Student: The target is bacterial 2-dehydro-3-deoxyphosphogluconate aldolase/4-hydroxy-2-oxoglutarate aldolase: MKMEELFKKHKIVAVLRANSVEEAKEKALAVFEGGVHLIEITFTVPDADTVIKELSFLKEKGAIIGAGTVTSVEQCRKAVESGAEFIVSPHLDEEISQFCKEKGVFYMPGVMTPTELVKAMKLGHTILKLFPGEVVGPQFVKAMKGPFPNVKFVPTGGVNLDNVCEWFKAGVLAVGVGSALVKGTPDEVREKAKAFVEKIRGCTE

The starting minibinder is: GSSPKEKAVEEIFDLYPEYREALREIRASGKENGESAEAVERAIRTERRRFWRRVRAVLDRLEALEARQQ

Predicted starting complex, target first:
Amino acid sequence: MKMEELFKKHKIVAVLRANSVEEAKEKALAVFEGGVHLIEITFTVPDADTVIKELSFLKEKGAIIGAGTVTSVEQCRKAVESGAEFIVSPHLDEEISQFCKEKGVFYMPGVMTPTELVKAMKLGHTILKLFPGEVVGPQFVKAMKGPFPNVKFVPTGGVNLDNVCEWFKAGVLAVGVGSALVKGTPDEVREKAKAFVEKIRGCTE
Amino acid sequence: GSSPKEKAVEEIFDLYPEYREALREIRASGKENGESAEAVERAIRTERRRFWRRVRAVLDRLEALEARQQ
Repeated sequence: MKMEELFKKHKIVAVLRANSVEEAKEKALAVFEGGVHLIEITFTVPDADTVIKELSFLKEKGAIIGAGTVTSVEQCRKAVESGAEFIVSPHLDEEISQFCKEKGVFYMPGVMTPTELVKAMKLGHTILKLFPGEVVGPQFVKAMKGPFPNVKFVPTGGVNLDNVCEWFKAGVLAVGVGSALVKGTPDEVREKAKAFVEKIRGCTE
Repeated sequence: GSSPKEKAVEEIFDLYPEYREALREIRASGKENGESAEAVERAIRTERRRFWRRVRAVLDRLEALEARQQ
């Protein structure tokens, strides 16, 4: 399993927040039907581990189900035991990093400064969540290319249809999209997913 | 698909368009009949629970089948 290749192939991660297990599952089905294969179930969802487990049947159709907003080893363990294929934190966490390494599960820590970036690199992570994206901006990605040419970014926070191509022009590996994609009815979410997939194809091919 | 897991997934995906149509009909009927937003939302939640109950039933049958094969 090569998560870098999956990020490069699919280019977009649905960052899913919801108020219930049912709502989370509905939104996950909608984004997947709209063409988004990387689905991050955030631990802001009640019983997020249950959602991950109950969505595992989508993996047979090419979905990649991960966990986000993972801020403790306990949450990480629950996610992994439920079938999460990747783990995302808003921050860099050495304990989560070590746990994921021991379990052979991909971990994407969040950074927003060169110091955090170097710390992540020393722990062996070269694919990093850039968070919050709306605060840092695409210029950070361009600036880090020189000193850190082997680091790749997945910005999350404030990514939308109007700015997604600017992020890809800056050289990101993929984008994480939350409210701009996953808010609304399942029909609206499905159409937004289609729109993001089409937009990204237009500016990366 | 020929495997039990592939068949279960296909069964679930056959249910999903039916479910989406049912939700559309609930919304259309609610608008036509002047139903409150709350009444429409209750009907949607009921249909949603029915769909996921059917999905759970498919997955439970698959899980039971896989346990007997171990």

Tutor: All structures and outcomes here are model predictions, untested by experiment.

Student: What is the expected affinity change in the first trial, binder Arg20 to Tyr with Arg24 to Tyr?

Tutor: A predicted decrease. Both sit in helix 1, but neither version docks reliably, so contacts cannot explain it. The starting design remains the current lead.

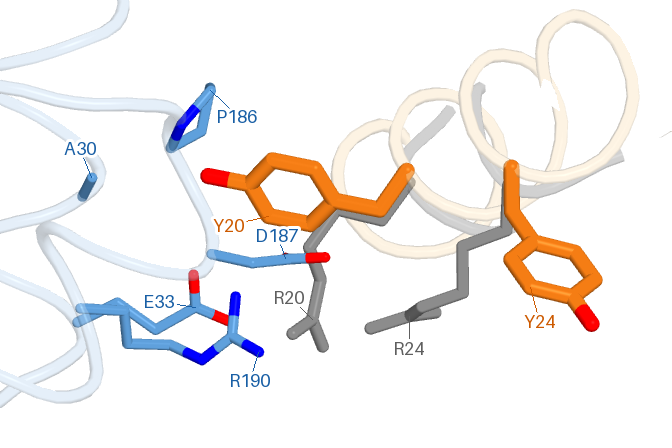
Arg20 to Tyr and Arg24 to Tyr near target Glu33, Asp187 and Arg190, with old side chains gray, new ones orange and target residues blue. The close-ups each come from a single predicted structure, whose polar contacts are dashed; a bond that most other predictions lack is treated as absent in the text.

Student: Does Glu10 to Asp with Tyr16 to Phe sacrifice binding strength?

Tutor: No, predicted strength improves, and this becomes the current lead. A defined pose appears, with helix 1's Asp10 forming a salt bridge to target Lys61 and Phe16 resting against target Leu29 and Phe57. Shedding a hydroxyl may suit those greasy neighbours, though either substitution could be responsible.

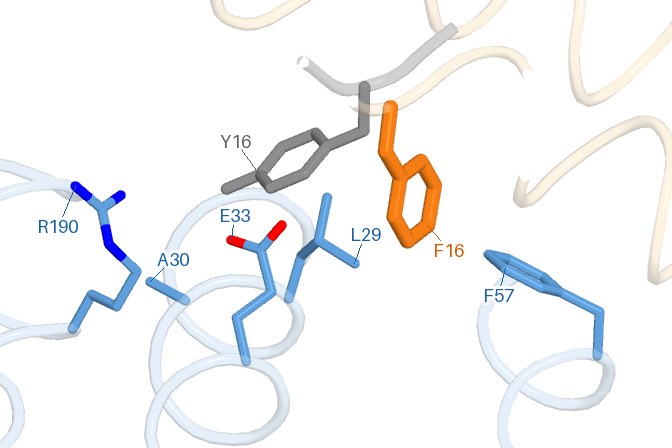
Tyr16 to Phe near target Leu29, Ala30 and Phe57.

Student: Might Lys5 to Asn with Phe13 to Tyr make a weaker binder?

Tutor: Yes, much weaker in the model, with no dependable pose. In the current lead, Lys5 pairs with target Glu60, and Phe13 nestles among target Phe32, Phe57, Leu58 and Lys61. Losing the charge or burying a hydroxyl could each be costly.

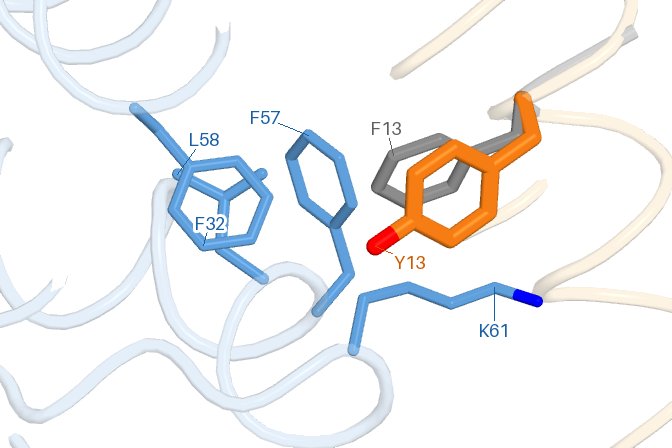
Phe13 to Tyr, overlaid on the earlier pose, near target Phe32, Phe57, Leu58 and Lys61.

Student: Would Arg20 to Gln hurt how the binder sticks?

Tutor: Yes, it's predicted to hurt badly, leaving the docking uncertain. Arg20 forms a salt bridge with target Glu33, which neutral glutamine cannot. That attraction apparently outweighs any repulsion from nearby target Arg190.

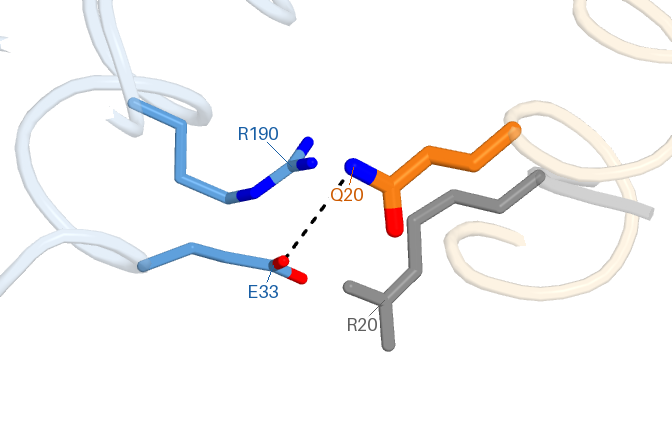
Arg20 to Gln near target Glu33 and Arg190.

Student: What affinity change is expected for Ile12 to Val with Phe13 to Leu?

Tutor: A predicted increase, so both carry forward in the current lead. Val12 keeps isoleucine's contact with target Phe57, while Leu13 retains target Phe32 and Lys61 but leaves Phe57 and Leu58. The pose shifts: Phe16 gains target Ala30 and Glu33, and Arg20 reaches target Pro186, although binder Arg48 and Trp52 lose some contacts. Smaller side chains may let helix 1 settle differently.

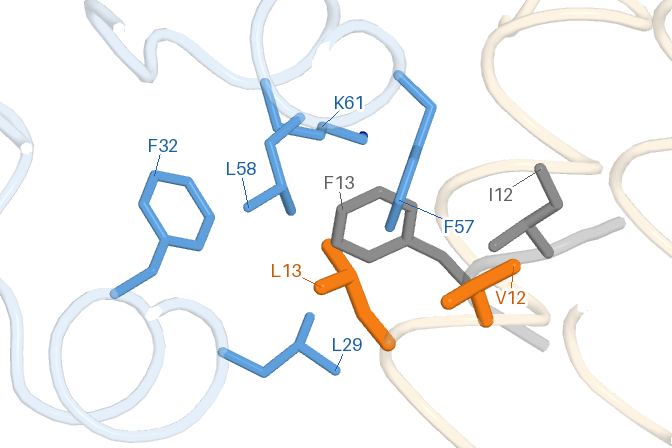
Ile12 to Val and Phe13 to Leu near target Phe32, Phe57 and Lys61.

Student: Does Val9 to Tyr with Arg48 to Lys cost binding strength?

Tutor: Yes, a great deal in the prediction, and no clear pose survives. Val9 fits against target Phe57, Glu60 and Lys61, where tyrosine may be too bulky. Arg48, in helix 2, pairs with target Glu26, which shorter lysine may reach less well.

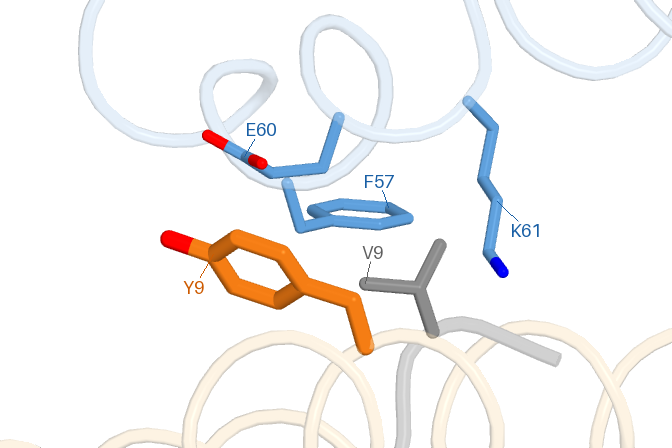
Val9 to Tyr near target Phe57, Glu60 and Lys61.

Student: I was wondering whether Leu13 to Phe with Arg20 to Lys weakens the binder.

Tutor: Yes, it is modelled as far weaker. The pose moves, with Phe13 trading target Phe32 for Phe57 and Leu58, and Phe16 leaving target Ala30 and Glu33. Lys20 keeps the salt bridge to target Glu33 but loses arginine's bridge to Asp187 and its packing against Pro186 and Arg190. Charge alone may not suffice there, though the substitutions' effects are entangled.

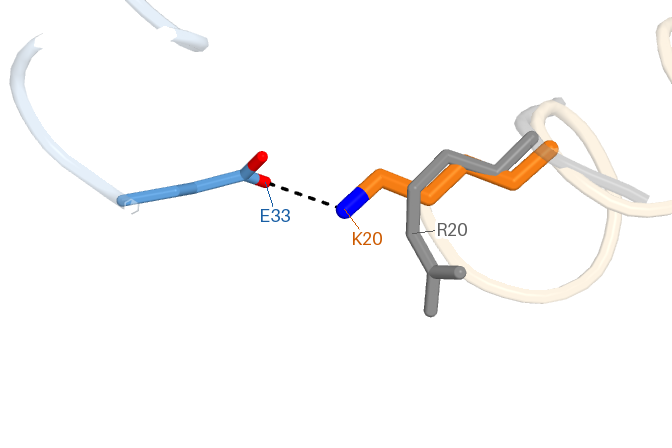
Arg20 to Lys near target Glu33, with the old binder overlaid on the new pose.

Student: Would Pro17 to Arg hurt sticking?

Tutor: No, it should help greatly, by prediction, and it joins the current lead. Both residues only graze target Glu33. Elsewhere, binder Glu6 moves from near the like-charged target Glu60 to lie against Lys61, which Leu13 releases. These small changes hardly explain the gain. Perhaps replacing proline steadies helix 1, or positive charge suits the acidic neighbourhood.

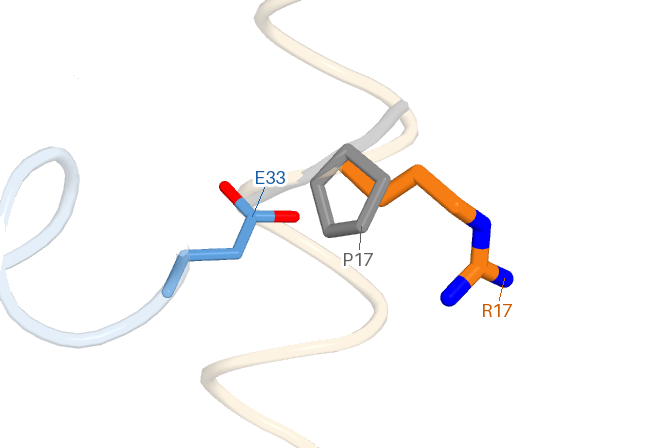
Pro17 to Arg near target Glu33.

Student: What is the expected affinity change for Arg45 to Gln?

Tutor: None to speak of is predicted, so the current lead stands. Neither side chain at this helix 2 position touches the target consistently, which probably explains the tolerance.

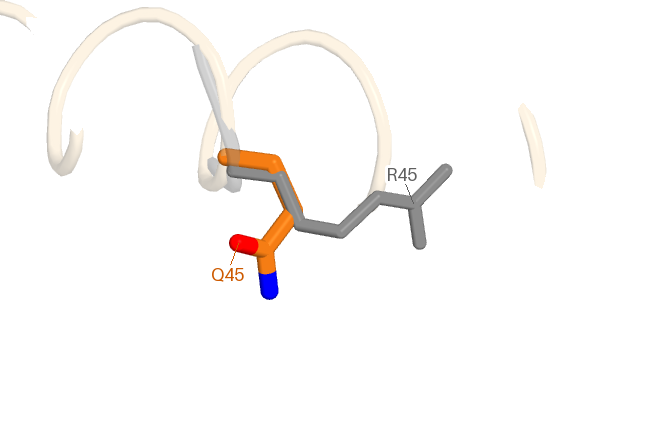
Arg45 to Gln, with no target residue close enough to draw.

Student: Does Arg48 to Asn sacrifice binding strength?

Tutor: Yes, predicted strength falls sharply and the pose becomes unreliable. Arg48 forms a salt bridge with target Glu26, and asparagine has neither the charge nor the reach, which probably accounts for the loss.

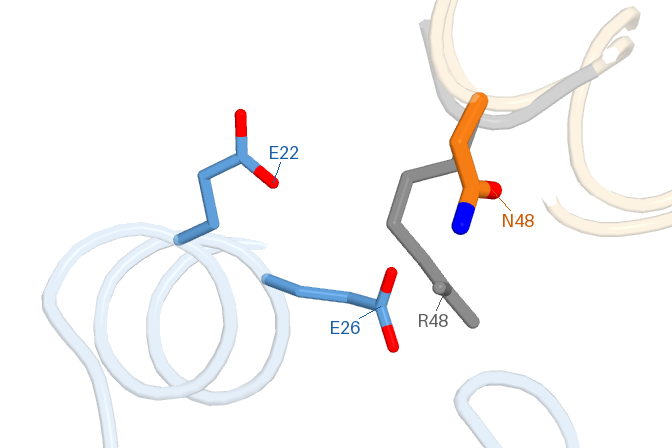
Arg48 to Asn, overlaid on the earlier pose, near target Glu22 and Glu26.

Student: Could you tell me if Asp10 to His makes a weaker binder?

Tutor: Yes, a far weaker one, as computed. Aspartate's salt bridge to target Lys61 disappears, and the largely neutral histidine finds no lasting partner. A negative charge seems valuable here.

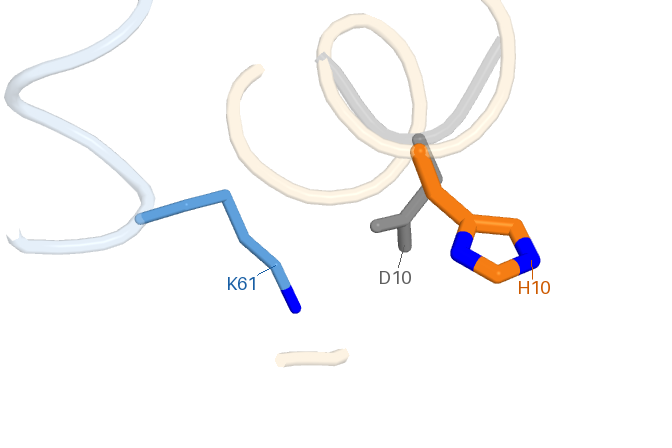
Asp10 to His near target Lys61.

Student: Would Trp52 to Gln hurt how it sticks?

Tutor: Yes, it's predicted to hurt severely, with no settled pose. From helix 2, Trp52 lies across target Glu22, Lys25, Glu26 and Leu29. Even charged residues have carbon stems to pack against, and smaller, polar glutamine probably cannot cover them as the broad ring does.

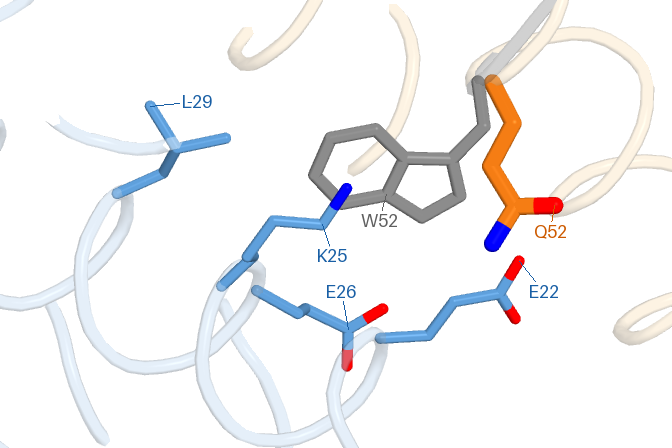
Trp52 to Gln, overlaid on the earlier pose, near target Glu22, Lys25, Glu26 and Leu29.

Student: How should affinity change with Tyr19 to Lys and Ala39 to Glu?

Tutor: A large decrease is predicted, and the docking turns uncertain. Tyr19 both hydrogen-bonds to and leans on target Glu26, while Ala39, in helix 2, has no regular partner. Lysine's complementary charge may not replace that ring and hydroxyl, though Glu39 could also contribute.

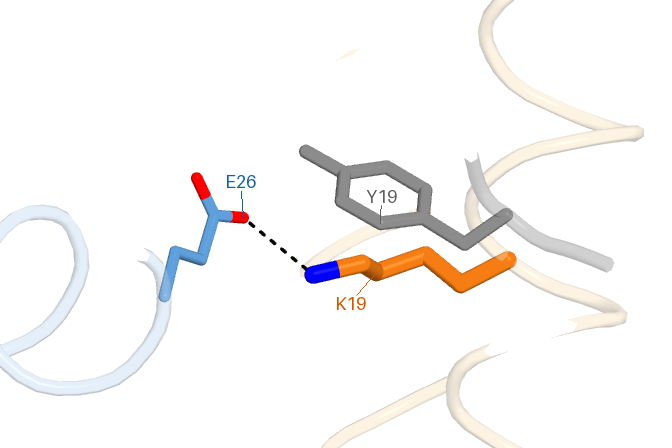
Tyr19 to Lys near target Glu26.

Student: Does Glu6 to Val with Val12 to Ser give up binding strength?

Tutor: Yes, heavily in the model, which finds no firm pose. Glu6 lies along target Lys61, and Val12 against target Phe57. Valine removes a charge beside the lysine, and serine offers the aromatic ring little greasy surface, so either may be responsible.

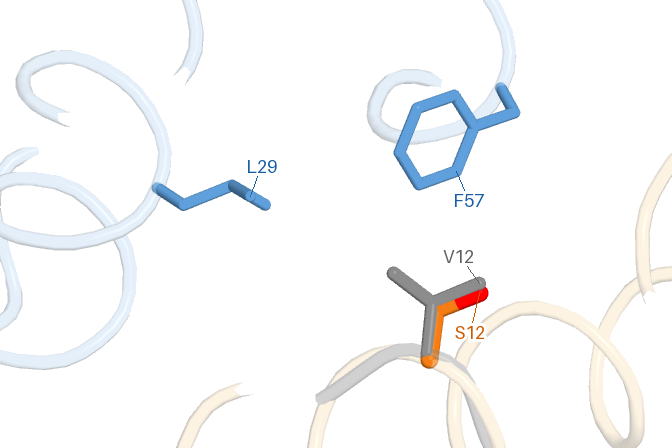
Val12 to Ser, overlaid on the earlier pose, near target Leu29 and Phe57.

Student: Might Val9 to Ala with Arg20 to Gln leave the binder weaker?

Tutor: Yes, it is predicted to be weaker, though it still docks. Ala9 keeps target Phe57 and Lys61 but loses Glu60. Gln20 still touches target Pro186 and hydrogen-bonds to Glu26, but the salt bridges to Glu33 and Asp187 vanish. A new bridge from binder Glu6 to target Lys61 apparently cannot compensate.

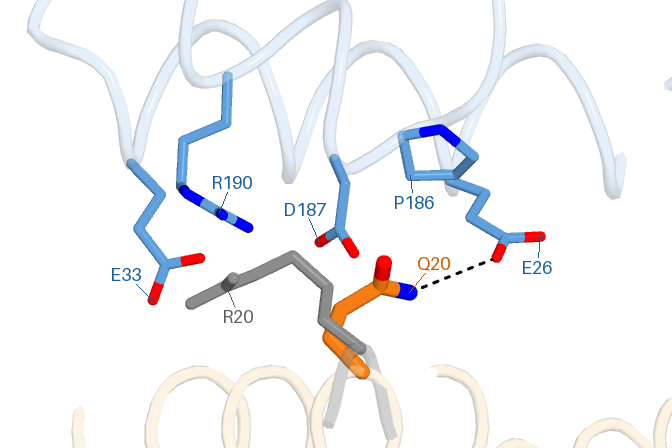
Arg20 to Gln near target Glu26, Glu33, Pro186 and Asp187.

Student: Which design is best overall?

Tutor: The current lead, carrying Glu10 to Asp, Ile12 to Val, Phe13 to Leu, Tyr16 to Phe and Pro17 to Arg. It docks confidently and is predicted to bind far better than the start: GSSPKEKAVDEVLDLFREYREALREIRASGKENGESAEAVERAIRTERRRFWRRVRAVLDRLEALEARQQ

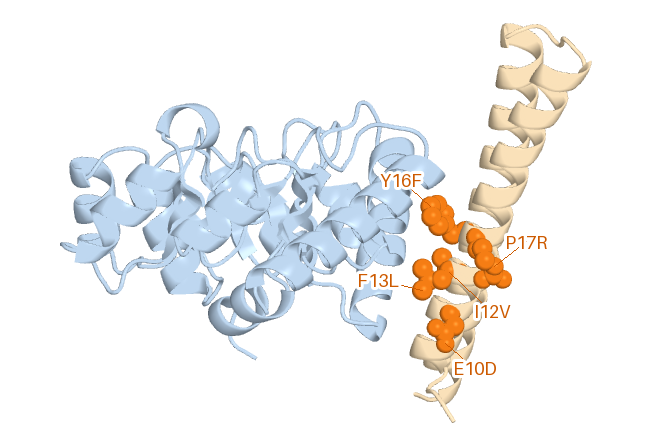
The whole final complex, with the target pale blue, the binder pale orange and side chains differing from the start as orange spheres.

Student: What does this target want from a binder?

Tutor: The predictions favor nonpolar side chains over target Leu29, Ala30, Phe32 and Phe57: compact ones at binder positions 9, 12 and 13, and phenylalanine at 16. Around them, they favor matched charges, with binder Asp10 facing target Lys61, Arg20 facing Glu33 and Asp187, and Arg48 facing Glu26. Binder Tyr19 and Trp52 add ring packing around target Glu26, and arginine is preferred to proline at 17.

They argue against neutralising those salt bridges, shrinking Trp52, or putting hydroxyls or excess bulk on the greasy patch, though that last lesson rests on paired substitutions.